A tryptophan on one strand of the target, a BACON domain-containing protein from Bacteroidales, lay among aromatic, glycine-rich loops and near a pair of acidic helical residues. An 81-residue minibinder was designed against this surface. All structures were computed, and whether a replacement strengthened, weakened or preserved binding was likewise calculated rather than measured.

Target sequence: MKLLKYGFCLLAIAAPAVACTREDGDWDPIKTDCWEITVPPQGGSAGVTMKNYKGWWISTVQYEAKGENRMIHGEDFGFMKFENEWYEIVVPSESPNKLYVALKESDGREPRKIDVVMTVGNAFAKIGITQGSALLTAPNE

Starting binder sequence: NLSRSLKIILRSKKQTVIIEFKDNRLRGKIIDKKGNIRESHTRAKTIEQAKELAKRFILSIKDYNPSEYDIETIEKEEEEQ

Predicted structure:
């Protein structure tokens, strides 16, 4: 089984009160062209394409800032675009099966990571984004 | 204060899809010809968020083609007691 290639789809987000009329497992798992994005310390942009549904939305964004782990839910930013001082993620209206990611240059000593959970309702996909530190790649002087 | 709700019904020869927003929850149901039901639930803070999510949920219908569906939309505003 290829469980290690996919993040867990946690059906626990779906309300359990409706399970008796539902055919569990009828939702096809989300398929994408990639699950992990690496962005260089200088910054950069990348995209993910979902292959088997025509549209998705951002369920949660999890990242570390100043030593604190933050989790932001889609209803707090409107599901389609989240941005802060060092990154932006967006599901564009013209390409609703895509997720675009843009990160600014890193100025810290530690790698940065963002975990984005995408959904089509009852199926979920985790997209991991990692950026290295500019200080770790600086040449010795 | 007014409460707002939204209901969208999509009917085709293959299935009926019902999307309802009320009380900060968006519920989606897909009901096939045999009566099997698939459901999902998502929180949304506003009807504007719910409308955007409804568009994406409709796009998640397998092989969605809008010409195959008869679509009815009902939007209400009601005074809270």
């Amino acid at each position: 089984m290829k469980l290690l290639k996919y993040g867990f789809c946690l059906l626990a987000i779906a309300a359990p009160a409706v399970a008796c009329t539902r055919e569990d497992g009828d939702w096809d798992p989300i398929k994408t062209d990639c699950w992990e994005i690496t962005v260089p310390p200088q910054g950069g942009s990348a995209g993910v394409t979902m292959k088997n549904y025509k549209g998705w939305w951002i369920s949660t964004v999890q990242y570390e800032a100043k030593g604190e782990n933050r989790m932001i839910h889609g209803e707090d930013f409107g599901f389609m675009k989240f941005e802060n001082e060092w990154y932006e993620i967006v599901v564009p209206s013209e390409s609703p099966n895509k997720l675009y990611v843009a990160l600014k240059e890193s100025d810290g000593r530690e790698p940065r990571k963002i975990d984005v959970v995408m959904t089509v309702g009852n199926a979920f996909a985790k997209i991991g984004i990692t950026q290295g530190s500019a200080l770790l790649t600086a040449p010795n002087e | 204060n007014l409460s707002r709700s939204l209901k969208i019904i999509l009917r085709s020869k293959k299935q009926t899809v019902i999307i309802e927003f009320k009380d900060n929850r968006l519920r989606g149901k897909i009901i096939d010809k045999k009566g099997n039901i698939r459901e999902s639930h998502t929180r949304a803070k506003t009807i504007e968020q719910a409308k955007e999510l409804a568009k994406r949920f409709i796009l998640s219908i397998k092989d969605y083609n809008p010409s195959e569906y008869d679509i009815e939309t009902i939007e209400k505003e009601e005074e809270e007691q």

The binder met the target mainly through its fourth strand, its first helix and the loop between them. At each step, a script made replacements in the best design so far, called the parent sequence. A variant became the new parent only if its predicted binding was better.

The first step was R43→Y, and the variant was expected to bind about as well as the parent sequence. On the fourth strand, arginine had formed a salt bridge with target E75. Tyrosine gave up that bridge but still lay against E75, while the backbone of binder E39 gained a hydrogen bond to target N122. The charge pair therefore appeared dispensable, though R43 stayed for now.

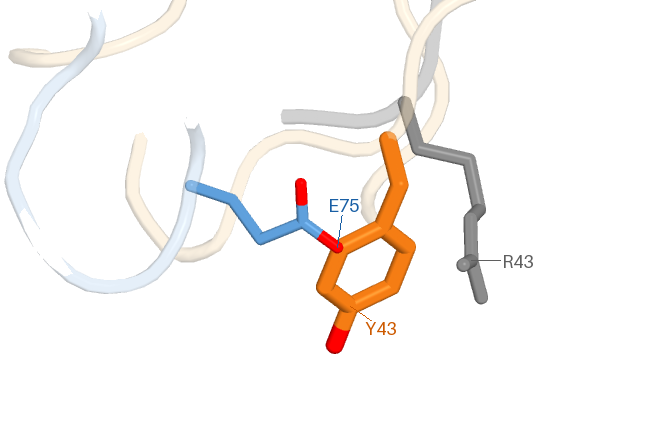
R43→Y beside target E75, with the old side chain in gray, the new one in orange and target residues in blue. Only one of the repeated predictions is pictured each time, with dashes for its possible hydrogen bonds; a bond that most other predictions lack is treated as absent in the text.

With N36→D, predicted affinity stayed about the same. Asparagine, on the same strand, had rested against target E23, whereas aspartate made no lasting contact. Elsewhere, binder K62 gained a salt bridge to target D28, and binder Q49 no longer leaned on target E75. These gains and losses may have balanced, and the parent was kept.

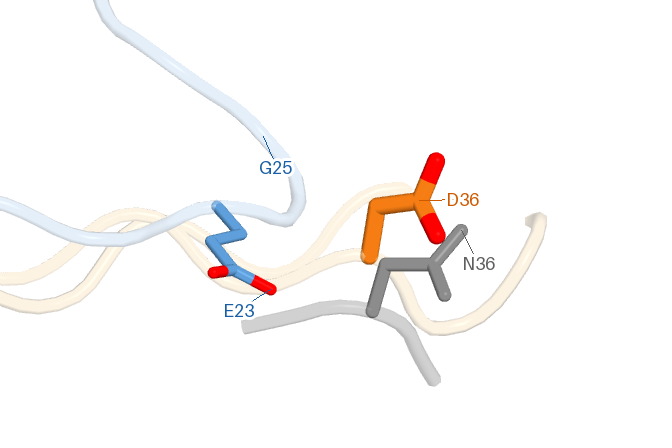
N36→D with target E23 and G25.

The replacement L59→Q made the binder worse in the prediction. From the first helix, leucine had covered target K54, G55 and P96, and its backbone had hydrogen-bonded to that of K54. Glutamine only grazed K54, and binder Q49 lost its hold on target E75. New contacts with target D26, W27 and N122 did not compensate, suggesting that a nonpolar side chain suited this spot.

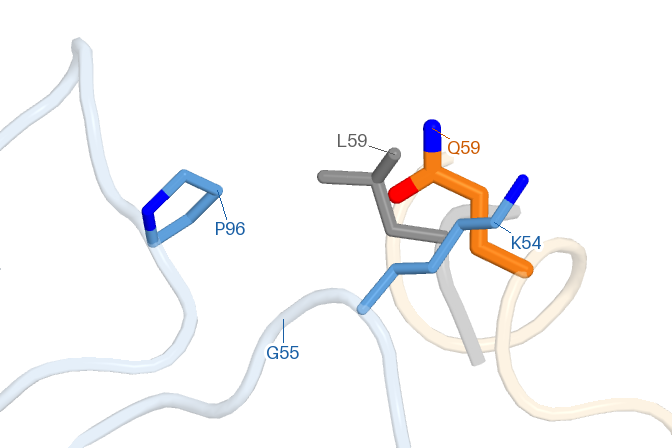
L59→Q with target K54, G55 and P96.

Modelled binding was also impaired by E52→F. Both side chains at this helical position touched target M80, and an aromatic ring can be a good partner for methionine. Here, however, the binder shifted. Its R56 gained a hydrogen bond to the backbone of target W56, but the R43 salt bridge and the L59 backbone bond were lost. The ring may have been too bulky for the original seating.

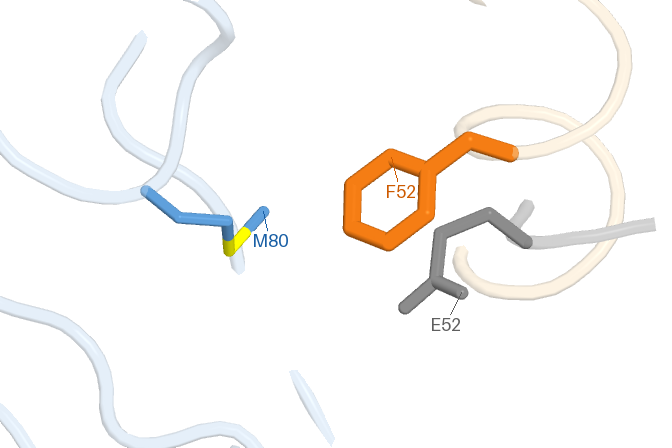
E52→F beside target M80.

For L53→M, the computed direction was sharply downward. Leucine projected from the helix onto target W57 and F79, and with methionine the binder could not be placed reliably. Since both residues are hydrophobic, the compact, branched shape of leucine probably mattered as well as its nonpolar character.

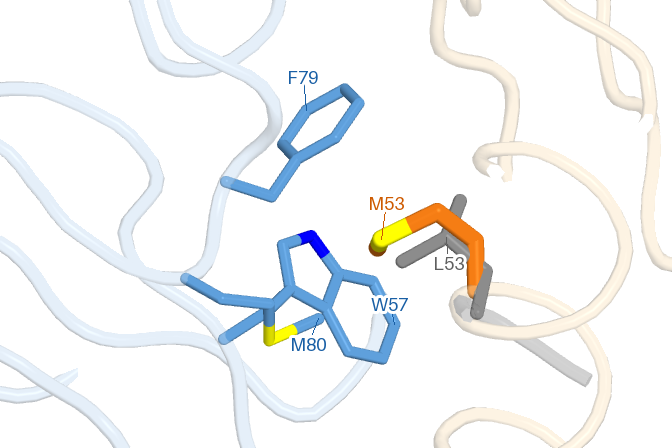
L53→M with target W57, F79 and M80.

The L53→E variant was expected to bind far less tightly than the parent sequence. Again no trustworthy arrangement of the complex emerged. Taking over from leucine against target W57 and F79 would have meant partly burying a carboxylate beside aromatic rings, a plausible cost without a countercharge.

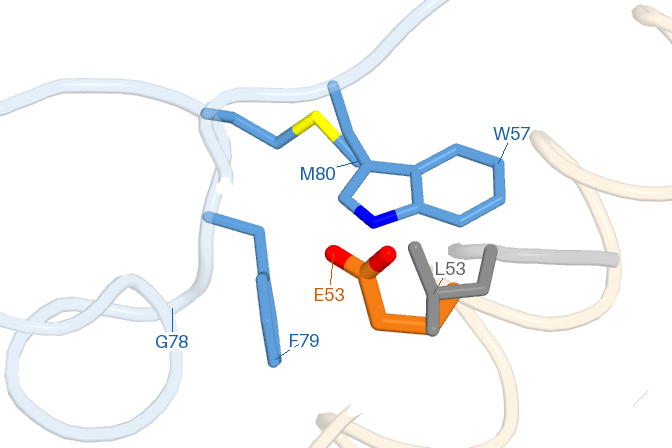
L53→E with target W57, G78, F79 and M80.

Predicted affinity fell steeply with L53→Y as well. Tyrosine still reached target W57 and F79, but binder R43 lost its salt bridge to target E75, and binder K45 and Q49 stopped resting against that residue. The larger ring may have disturbed the neighboring fit. Taken together, the variants at this position pointed to a site closely matched to leucine, which remained.

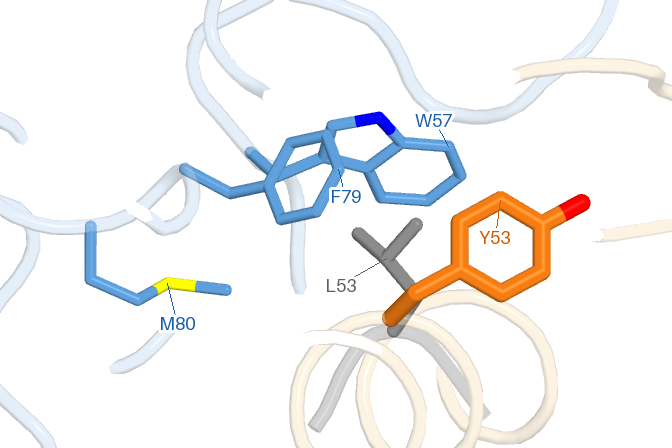
L53→Y with target W57, F79 and M80.

The next step, R43→E, weakened modelled binding. In place of the salt bridge, it set a negative charge close to target E75. Because uncharged tyrosine had been tolerated here, repulsion was a likelier explanation than loss of the bridge alone.

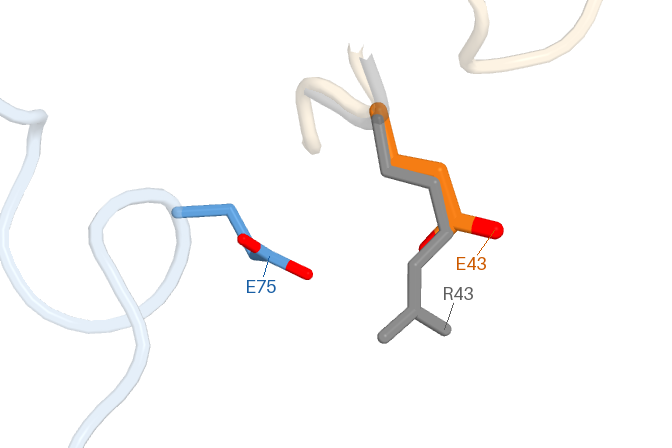
R43→E beside target E75.

Computed binding was impaired when E39→Y, R43→Y and T73→I were combined. Position 39, on the fourth strand, only brushed target W27 and N122 before and after. Y43 again lay on target E75 without a salt bridge, and position 73, on the fifth strand, had no persistent contact either way. These contacts did not explain the decline, and the parent was retained.

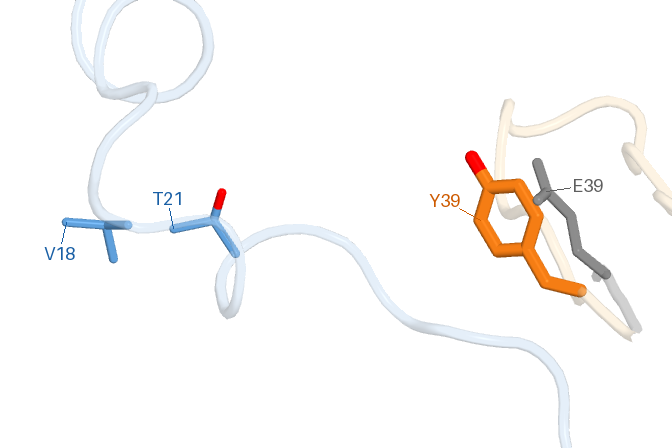
E39→Y with target V18 and T21.

For R56→N, the predicted direction was upward. Arginine had stretched from the helix across target W57 and M80. The shorter asparagine kept W57, gave up M80 and hydrogen-bonded to the backbone of target W56, although binder L59 lost touch with target G55. A small amide probably suited this position because it could pair with nearby main chain while leaving little flexible side chain to immobilize. This variant became the parent sequence.

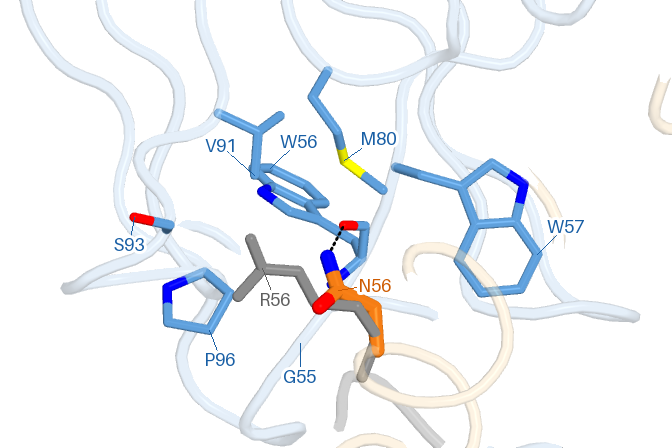
R56→N with target G55, W56, W57, M80 and P96.

The T42→V variant was expected to bind about as well as its parent. Threonine on the fourth strand had contacted target F79. Valine, similar in shape but lacking the hydroxyl, reached both F79 and target W57, while binder N56 lost its contact with W57. Packing seemed to have been redistributed rather than increased, and T42 stayed.

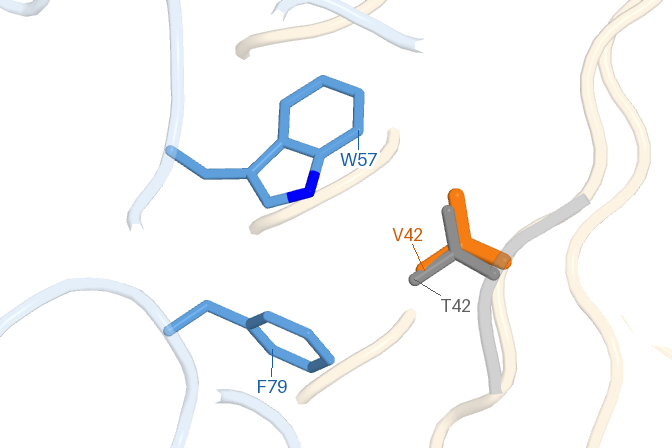
T42→V with target W57 and F79.

Predicted affinity went down with K29→E, R38→N and N56→R together. Position 29, on the third strand, stayed clear of the target. On the fourth strand, N38 kept target G25 and W27 but traded the hydrogen bond of arginine with the D26 backbone for one with W27. The restored R56 spread over target W57, M80 and P96 without the bond to W56. That reversal was a likely contributor, given the earlier step at this position, but the other replacements could not be excluded.

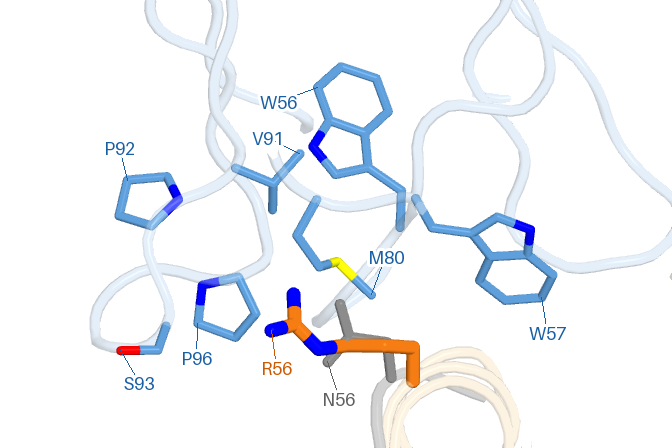
N56→R with target W56, W57, M80 and P96.

The combination of R38→K, R43→Y and A44→V made the binder better in the prediction. Lysine preserved the contacts of arginine with target G25, D26 and W27, including the bond to the D26 backbone. Tyrosine exchanged the salt bridge for packing on target E75. In the loop, valine settled against target F79, which alanine had scarcely reached, and the backbone of binder E39 bonded to target N122. Fuller coverage of F79 was chemically plausible as a benefit, but no single replacement could be credited. All three entered the parent sequence.

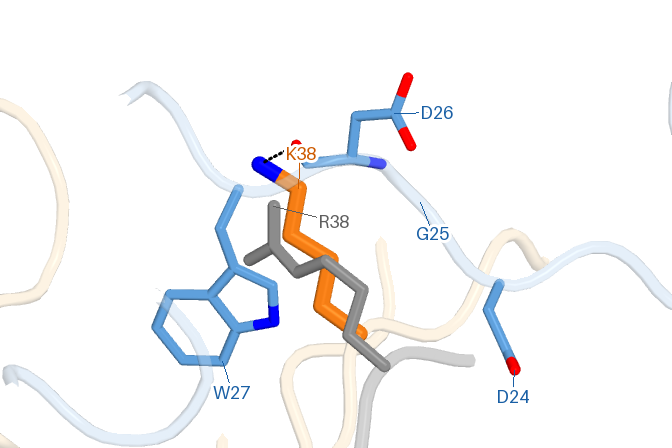
R38→K with target D24, G25, D26 and W27.

Modelled binding was impaired by N56→F. Phenylalanine kept the contacts with target G55 and W57 and extended to M80, V91 and P96, but its ring could not supply the hydrogen bond to the W56 backbone. As with arginine, wider reach apparently did not match a short, well-placed amide. N56 was retained.

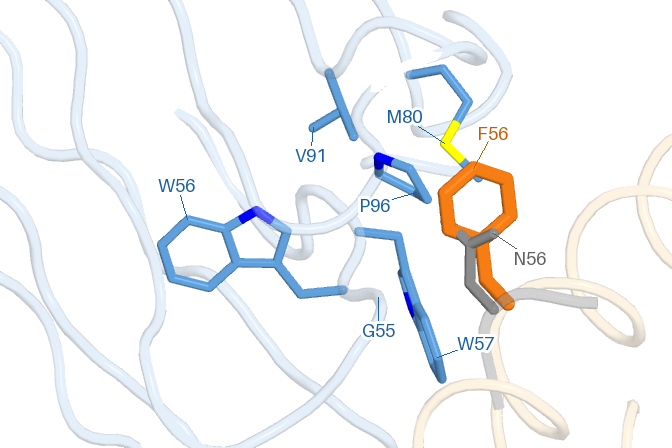
N56→F with target G55, W56, W57, M80, V91 and P96.

For D23→G, S40→G and L59→D together, the computed direction was steeply downward, and the complex had no dependable geometry. In the parent, binder D23 had sat in a loop without lasting target contact, S40 had touched target G121, and L59 had rested on target K54 and P96. A charge at position 59 might have been costly, as polar glutamine had been, and glycines might have loosened the fold. The effects could not be separated.

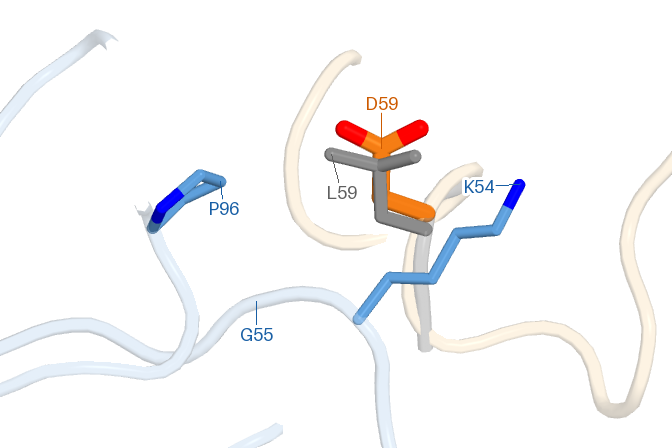
L59→D with target K54, G55 and P96.

The S60→N variant was expected to bind more tightly than the parent sequence. Serine on the helix had touched target V120. Asparagine instead lay against target Y53 and G55 and hydrogen-bonded to the backbones of target K54 and G55. Binder E39 and S40 also engaged target W27, while binder K38 and L59 lost their bonds to the target backbone and binder F57 left target W57. The amide probably had the reach to satisfy main-chain groups that serine missed. This variant became the parent.

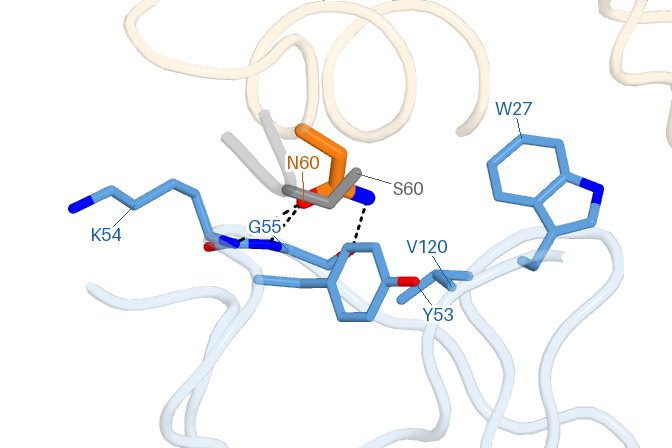
S60→N with target W27, Y53, K54, G55 and V120.

Predicted affinity stayed about the same with E39→Q. Both residues hydrogen-bonded to target W27 through their own backbone, an interaction that did not require a side-chain charge. The parent was kept.

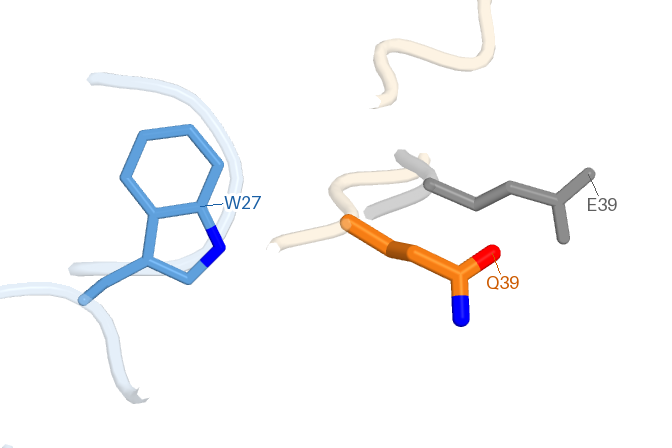
E39→Q beside target W27.

The replacement E39→R likewise made no clear difference to modelled binding. Arginine kept the backbone bond to target W27, added one to N122 and formed a salt bridge with target D24. Binder I37 also paired with the backbone of target G25. The additions brought no evident gain, perhaps because water competed for these polar groups, and E39 remained.

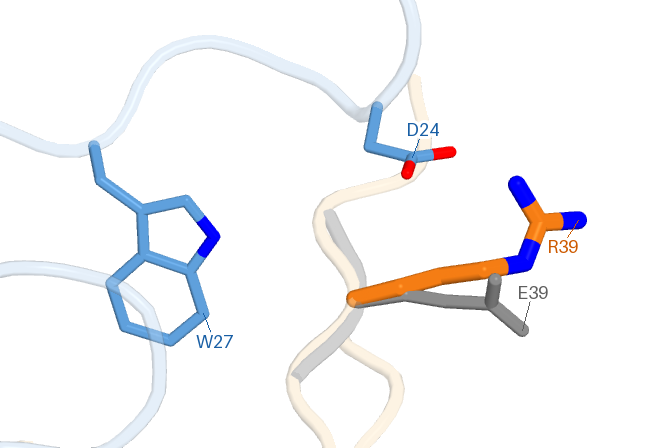
E39→R with target D24 and W27.

The best design thus carried R38→K, R43→Y, A44→V, R56→N and S60→N. It was predicted to bind far better than the starting design, and its interface was modelled with confidence.

Final binder sequence: NLSRSLKIILRSKKQTVIIEFKDNRLRGKIIDKKGNIKESHTYVKTIEQAKELAKNFILNIKDYNPSEYDIETIEKEEEEQ

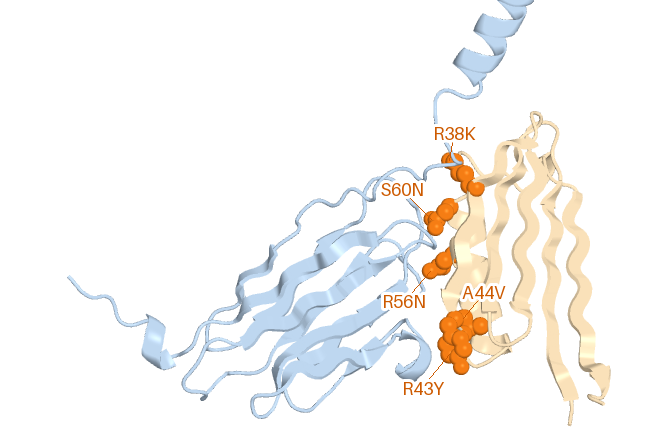
The final complex, with the target in pale blue, the binder in pale orange and side chains that differ from the start as orange spheres.

The predictions favored a closely fitted nonpolar center with short amides beside it. Binder L53 lay on target W57 and F79 and tolerated none of the alternatives tried, while binder T42 and V44 also covered F79. Asparagines at binder positions 56 and 60 bonded to the target backbone from K54 to W56. Binder K38, S40 and F57 rested against target W27, and at position 39, which used its backbone, acidic, neutral amide and basic side chains served about equally. At the acidic edge, binder Y43 and Q49 met target E75, and binder K45 paired with target D76.

The calculations argued against a negative charge at binder position 43, a bulky ring at 52, and long or aromatic side chains at 56. They also preferred leucine to a polar residue at 59, although L59 was no longer a main contact in the final complex. Overall, they favored matching shape and satisfying the target backbone over adding salt bridges or bulk.